# A nanobody against XisI

The starting design is a nanobody that sits against the bacterial protein XisI, using all three CDRs and part of its framework. All structures and binding effects here are computed predictions, so they may be mistaken.

Target sequence: MDKLNQYQTIIQDLLLEHAKTKPAYGDIEVDVSFDAERHHYQIWHTGWLQKRWVHHCPMHFTIRNNKIWLLANSTEYDLAQELVEQGVPKQDIVLGFHPSYMRELSDYAVG

Starting nanobody: QVQLQESGGGLVQPGGSLRLSCIASGRTFIIHVMGWFRQVPGKERTFVSGIDVNVGLTYYVNSVKGRFTISRDRAKNTVYLQMNSLKPEDTAVYYCAAAEQGGDFEYWGQGTQVTVSS

Co-folded model of the target and the binder:
């Protein structure tokens, strides 16, 4: 209970901070999307970069079995380490976009 | 859509060092992880080391940890494997491989031979 609310707050604050930075080029909107019922927390980039329509989710977290799952990170920011800096134990962080055999080789949780 | 080219293999004495390189080309922006596998004749390829090319997080199997170092140069779309303290059991064909976010390794190079022998 306490842990779920704590992790939700950490994720939301982290994403709100990242959402303050817009892409350097294009007419790109940066929006957060928080679903606290199903525990999906996302940043979205939408808009035009010259002739290309951008529709992209660079950051996506979920909370699953009292662990934070990182489902997308297409940025240079080490989001897992940012969670650790906010007090999340490494064993409560899962790099969900990596194969399970690689997760077994890291300090982060397998699942 | 992604092509990988390895280089740097060769013959070396036990205790020696080699540095493998892998250059990615094509739609490289879709790659999330690059890594190295190795294969001895008659056996399946096995994972050796990997790196998240965006944040630089690295992975090693226990048999190479402390001896091998994986790194990347994002500007050159290149991944390196520095292999130190080489042993005869490190003899294999080394393959560069790449994976998209959320996927398994699906892009492969041609392989480069590493032979550790007296």
């Amino acid at each position: 209970m306490d842990k779920l609310n704590q992790y939700q707050t950490i994720i939301q604050d982290l994403l709100l901070e990242h959402a303050k930075t817009k892409p350097a080029y294009g007419d790109i909107e940066v929006d957060v999307s928080f679903d606290a019922e199903r525990h999906h927390y996302q940043i979205w980039h939408t808009g035009w970069l010259q002739k290309r329509w951008v529709h992209h989710c660079p950051m996506h977290f979920t909370i699953r079995n009292n662990k934070i799952w990182l489902l997308a990170n297409s940025t240079e920011y080490d989001l897992a380490q940012e969670l650790v800096e906010q007090g999340v134990p490494k064993q409560d962080i899962v790099l969900g976009f990596h194969p399970s055999y690689m997760r077994e080789l890291s300090d982060y949780a397998v699942g | 859509q992604v092509q990988l080219q390895e280089s740097g293999g060769g013959l070396v004495q036990p205790g020696g060092s080699l540095r493998l390189s892998c250059i990615a080309s094509g739609r490289t922006f879709i790659i999330h992880v690059m890594g190295w596998f190795r294969q001895v004749p008659g056996k399946e390829r096995t994972f050796v080391s990997g790196i998240d090319v965006n944040v630089g997080l690295t992975y090693y199997v226990n048999s190479v940890k402390g001896r091998f170092t994986i790194s990347r140069d994002r500007a050159k779309n290149t991944v390196y494997l520095q292999m130190n303290s080489l042993k005869p059991e490190d003899t294999a064909v080394y393959y560069c491989a790449a994976a998209e976010q959320g996927g398994d390794f699906e892009y492969w190079g041609q392989g480069t031979q590493v032979t550790v022998s007296s």

Numbering runs sequentially along each chain and follows no antibody scheme. At the centre is a target loop carrying F97, H98 and P99. Binder D52 and Y59 both hydrogen-bond to its histidine, while binder H32, Q101 and G102 gather around its phenylalanine. On one side, binder V33, F47 and F105 cover a target helix bearing Y101, M102 and L105. On the other, CDR2 reaches a polar target loop running from S74 to D78.

## Around the central histidine

The first round makes D52A/G103P, and with these substitutions the nanobody is predicted to bind far more loosely. Alanine cannot keep the aspartate's hydrogen bond to target H98, and proline restricts a CDR3 backbone that passes close to target P99. Either could be responsible, but the variant has no reliable modelled placement to inspect. The starting design remains the parent sequence, on which further substitutions are made.

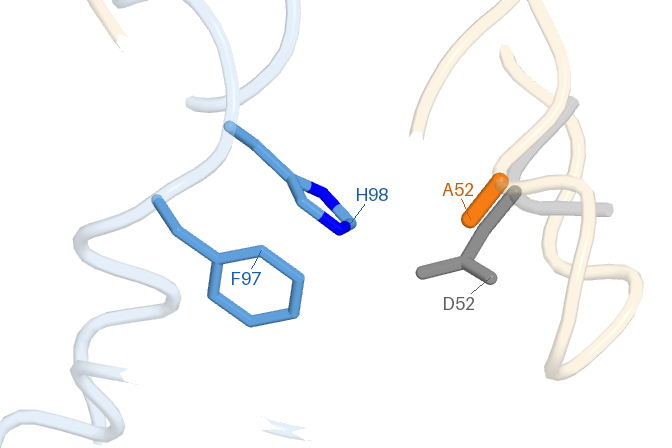
D52A beside target F97 and H98, with the old side chain in gray, the new one in orange and target residues in blue. The close-ups each come from a single predicted structure, whose polar contacts are dashed; some don't hold up in repeat predictions, and the text doesn't count them.

Next comes D52T/Y59R, whose computed affinity is far lower than the parent sequence's. This replaces both hydrogen-bond partners of target H98, along with a ring that lies across target M102, L105 and S106. Again no convincing complex emerges, so I can only suspect that the histidine's surroundings matter.

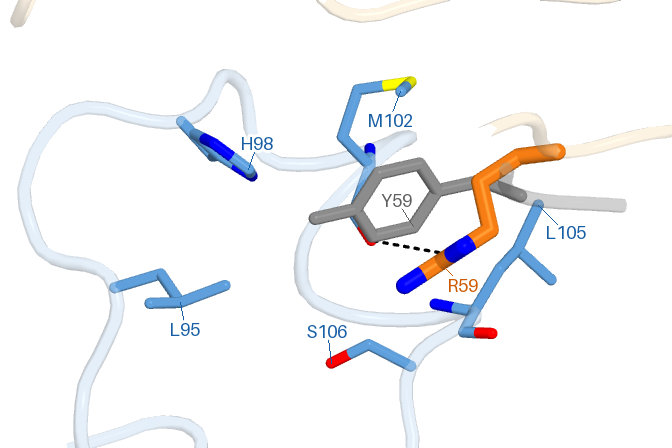
Y59R with target H98, M102, L105 and S106.

The I30S/H32L form is predicted to perform worse than the parent sequence. Binder position 30 makes no lasting contact either way, and leucine at 32 still rests against target F97. Elsewhere, binder Q101 loses its hydrogen bond to the target N73 backbone, and CDR2 gives up contacts with target E76 and Y108. Keeping a hydrophobic contact at 32 is apparently not enough.

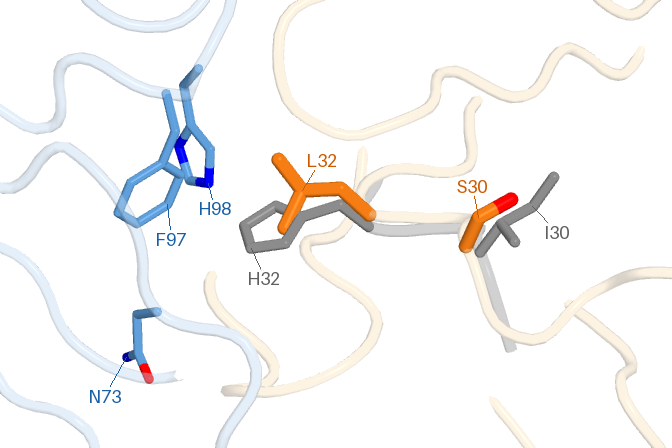
H32L and I30S, with target N73, F97 and H98.

With H32N alone, the nanobody is expected to bind more tightly, and this becomes the parent sequence. Asparagine keeps the contact with target F97 and adds a hydrogen bond to target H98. A compact amide seems to suit a spot where an aromatic ring adjoins a polar one, enough to offset binder V55 slipping off target E76.

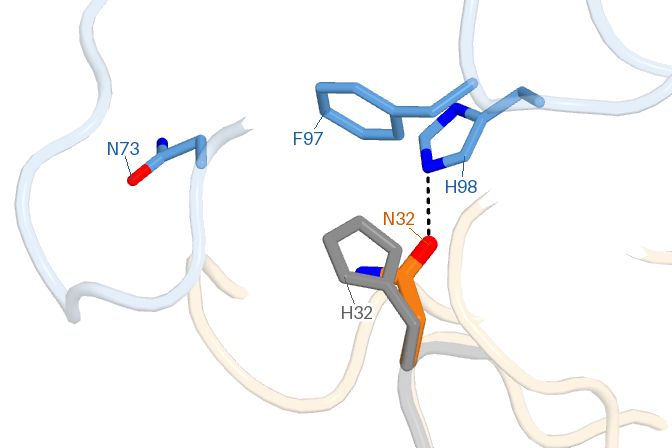
H32N beside target N73, F97 and H98.

For Y59H, predicted affinity is lower than that of the new parent sequence. Histidine still touches target M102, L105 and S106, but the shorter side chain neither contacts nor hydrogen-bonds to target H98. Binder N32 and D104 also lose their hydrogen bonds to the target. Some packing is gained elsewhere, though apparently too little to replace what tyrosine's reach provides.

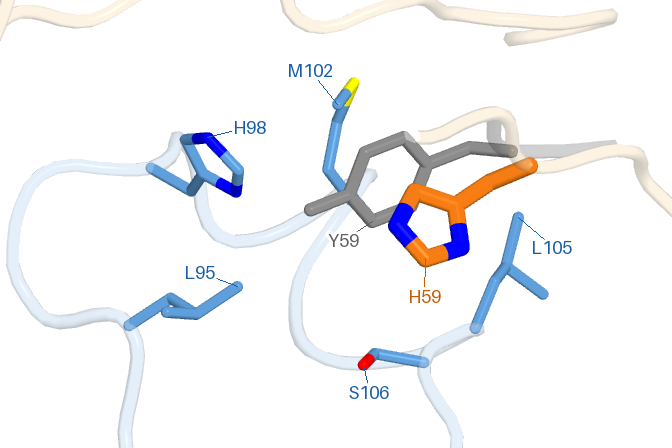
Y59H with target H98, M102, L105 and S106.

## The polar loop and the CDR3 contacts

Against XisI, the Q101R form does worse in the prediction than the parent sequence. Glutamine lies against target A72 and F97 and hydrogen-bonds to the backbone of target N73. Arginine trades all of that for a contact with target S74, and the bond from binder N32 to target H98 goes too. The longer, charged side chain probably cannot settle into the same niche.

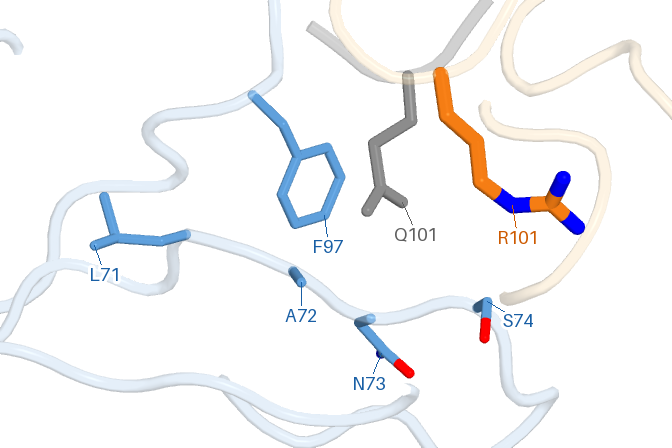
Q101R among target A72, N73, S74 and F97.

Once N54V is introduced, modelled binding is far looser. The asparagine only grazes target N73 through E76, whereas valine packs against target E76, so the contacts alone do not explain the size of the loss. A branched, nonpolar residue may be awkward beside a carboxylate, or may strain the CDR2 turn.

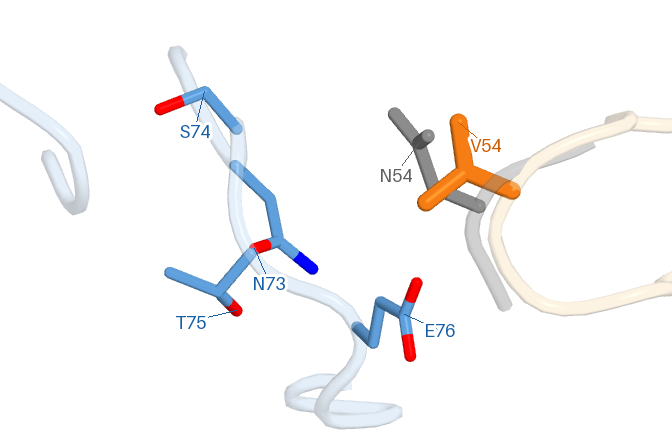
N54V beside target N73, S74, T75 and E76.

The V55T/L57I/E100R variant has a higher predicted affinity than the parent sequence, and all three substitutions are carried forward. Binder position 55 shifts from target D78 to E76, while isoleucine at 57 takes up target D78, where leucine had only brushed target L95 and Y108. Binder R100 just reaches target F97, and binder V33, F37 and N54 gain contacts, although binder N32 and Y59 lose their hydrogen bonds to target H98. A hydroxyl and a more positive net charge could both suit the acidic loop, but the contributions cannot be separated.

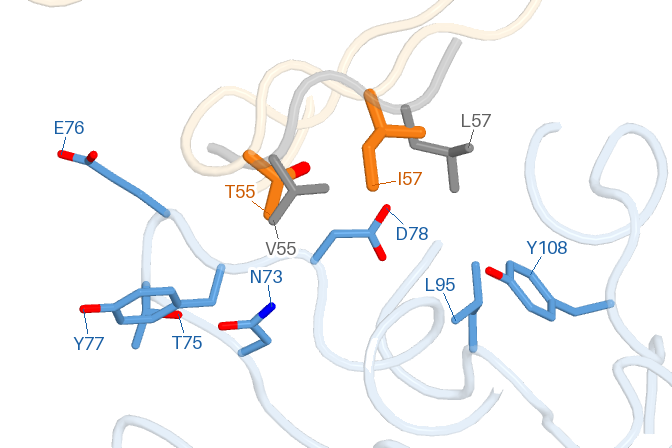
V55T and L57I with target E76, D78, L95 and Y108.

The I57T/G103S/F105K form is computed to perform far worse than this parent sequence. Binder F105 had been lying on target P99 and Y101, and lysine finds no stable contact in its place. Threonine at 57 hardly reaches target D78, and serine at 103 holds nothing. New hydrogen bonds from binder Y59 and E106 do not compensate. I suspect the missing aromatic ring, though this round does not isolate it.

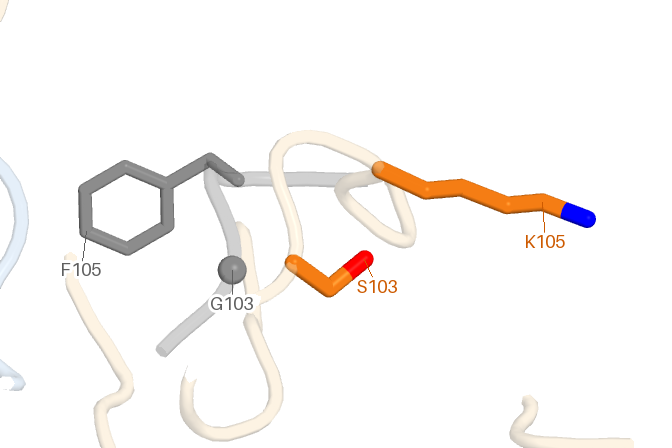
F105K and G103S, with the old binder laid onto the new pose.

With T55K/Q101M/G102T in place, the nanobody is predicted to bind far more loosely, and its position on the target becomes uncertain. Methionine lacks the amide that binder Q101 offers the target N73 backbone. Binder G102 makes a main-chain hydrogen bond with target F97, a close approach that threonine could hinder. What lysine does near target E76 is unknown.

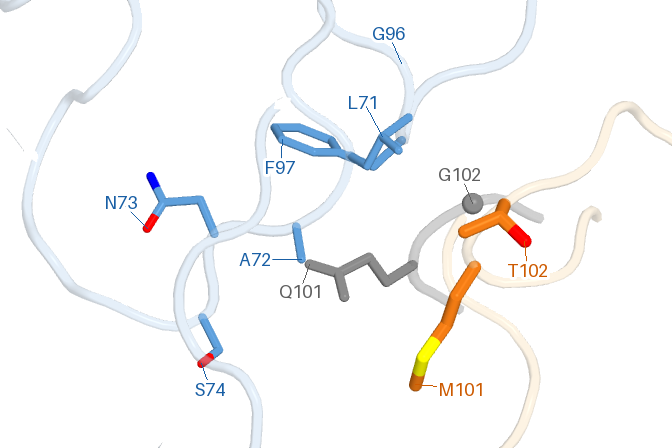
Q101M and G102T with target A72, N73, G96 and F97.

Computed affinity for I51L/T55S/G103Y is far below that of the parent sequence. Leucine loses a faint contact with target M102, serine moves from target E76 to D78, and tyrosine, for all its bulk, only skims target P99 as glycine did. Binder N32 and Y59 regain hydrogen bonds to target H98, but binder N32 and V33 lose packing along the central loop. Extra hydrogen bonds, it seems, need not mean a better fit.

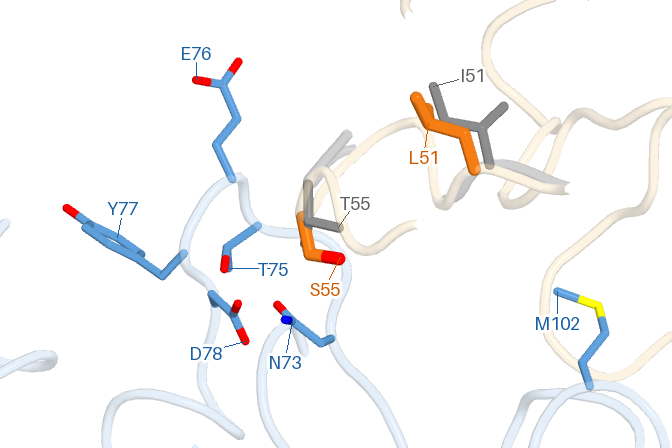
T55S and I51L with target E76, D78 and M102.

## The central loop and the adjoining helix

The D52E form is predicted to outperform the parent sequence and replaces it. Glutamate keeps both the packing and the hydrogen bond with target H98, on a side chain one methylene longer. Binder Y59 recovers its bond to that histidine and binder D104 bonds to target Y101, while binder N32 and V33 give up some central packing. The extra reach may let neighbouring residues settle without sacrificing the carboxylate's contact.

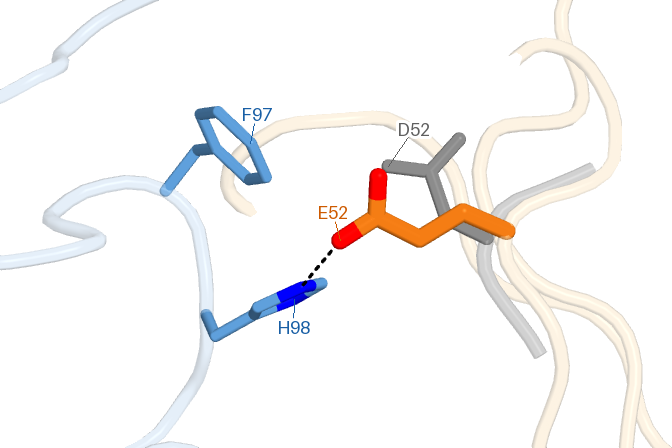
D52E beside target F97 and H98.

With I30S on its own, the nanobody is expected to bind about as before, and the parent sequence keeps isoleucine. Neither side chain has a steady contact with XisI. This suggests that leucine was the liability in I30S/H32L, although the background has changed since then.

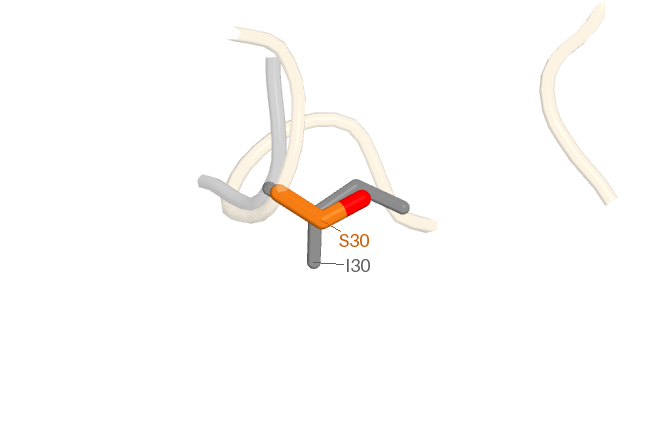
I30S in the binder's CDR1.

The V33W/I57K/Y59L variant's modelled affinity is far lower than the parent sequence's. Tryptophan contacts target H98 where valine touched target M102, and lysine forms a salt bridge with target D78. Leucine stays on the helix but cannot hydrogen-bond to target H98, and binder E52 loses that histidine altogether. Plausibly the large indole and the missing hydroxyl disturb the centre more than a salt bridge can repay.

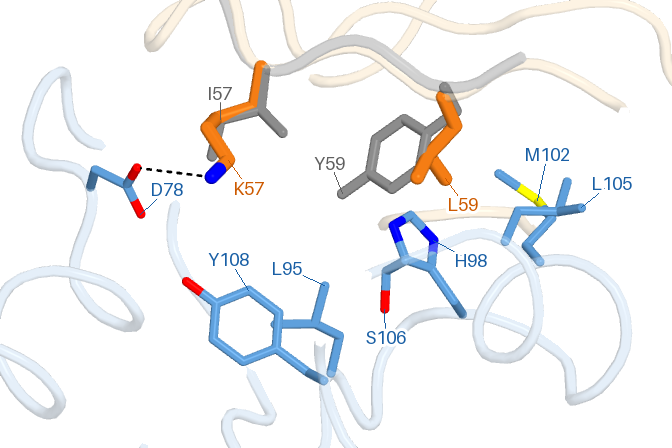
Y59L and I57K with target D78, H98, M102 and L105.

Against the target, V33I/A99L performs better in the prediction, and the pair joins the parent sequence. Isoleucine extends valine's contact with target M102 to target F97 and H98, while leucine just reaches target P99, which alanine did not. Binder F29 now meets target R52, binder F37 meets target Y101, and binder N32 replaces Q101 in bonding to the target N73 backbone. Binder Y59 loses its hydrogen bond. Modestly larger aliphatic groups seem to fill the interface better, though either substitution could be responsible.

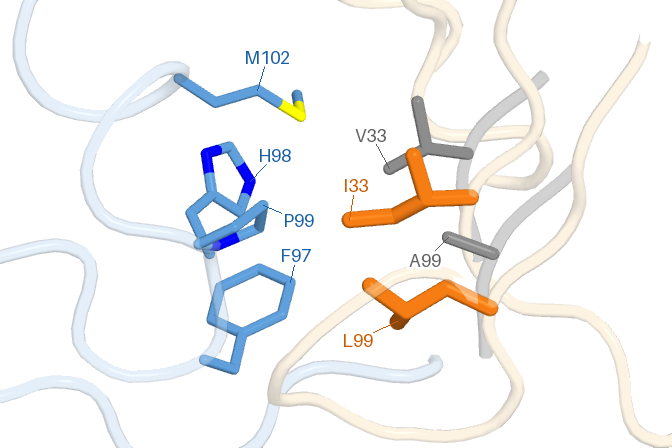
V33I and A99L with target F97, H98, P99 and M102.

Once F105Y is made, predicted binding is essentially unchanged, so phenylalanine stays. Tyrosine retains target Y101 and M102 but drops target P99, and binder I33 loses contact with target H98. The ring appears to do the work here, with no evident benefit from a hydroxyl.

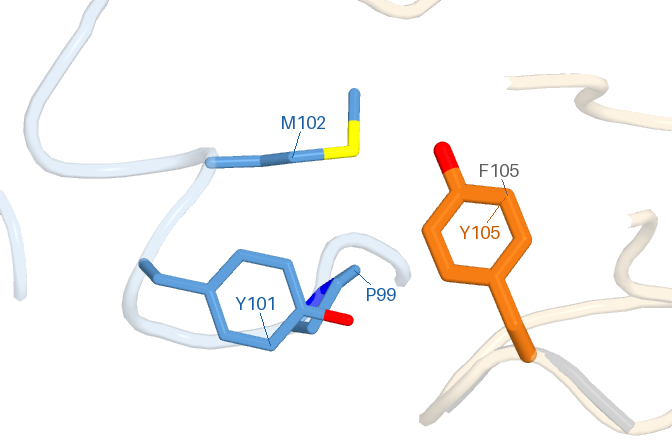
F105Y against target P99, Y101 and M102.

For I33Y/I57K, expected affinity is far lower than the parent sequence's. Tyrosine touches target F97 and H98 but lets go of target M102, and lysine exchanges packing on target D78 for a salt bridge. Binder Y59 regains its hydrogen bond, while binder F29 and N32 lose their recent contacts. Crowding at 33 is a reasonable guess, but both aromatic residues tried there came with I57K, so the lysine may share the blame.

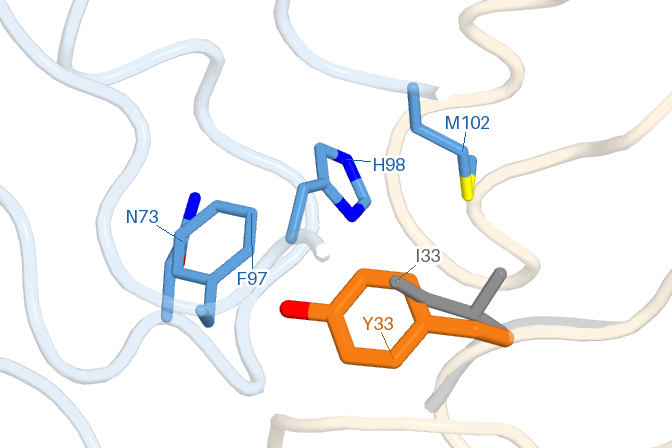
I33Y among target N73, F97, H98 and M102.

## The interface as a whole

The best design carries H32N/V33I/D52E/V55T/L57I/A99L/E100R. It is predicted to bind far better than the starting nanobody, with a confidently modelled interface.

Final nanobody: QVQLQESGGGLVQPGGSLRLSCIASGRTFIINIMGWFRQVPGKERTFVSGIEVNTGITYYVNSVKGRFTISRDRAKNTVYLQMNSLKPEDTAVYYCAALRQGGDFEYWGQGTQVTVSS

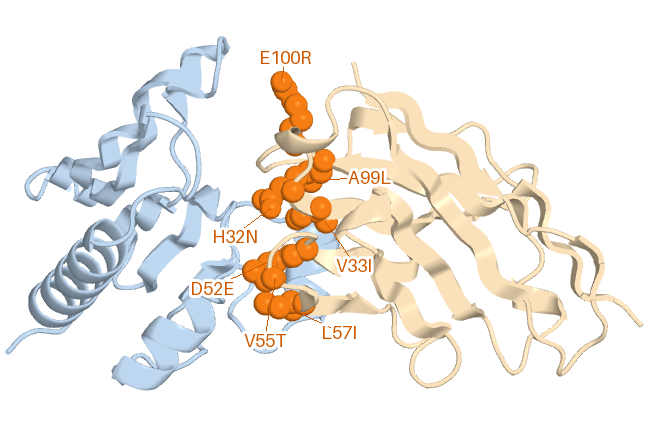
The final complex, with XisI in pale blue, the nanobody in pale orange and the side chains that differ from the start as orange spheres.

The predictions favor a binder that encloses target F97 and H98 with closely fitted side chains. On the binder, that means glutamate at 52 to hydrogen-bond to the histidine, a small amide at 32, and probably a medium-sized aliphatic residue at 33. Tyrosine at 59 spans the histidine and the helix, and binder F37, F47 and an aromatic ring at 105 cover the surface around target Y101 and M102.

Along the polar loop, the favored binder keeps N54 and sets T55 and I57 against target E76 and D78. In CDR3 it retains Q101 and the glycines at 102 and 103, where the main chain comes close enough to hydrogen-bond to target F97.

The predictions argue against valine at binder position 54, arginine at 101 and histidine at 59. They also disfavor combinations that remove the carboxylate at 52 or the ring at 105, replace those CDR3 glycines, or pair a large aromatic at 33 with lysine at 57. In these models, an added salt bridge or hydrogen bond is no guarantee of tighter binding when the fit around the central loop is disturbed.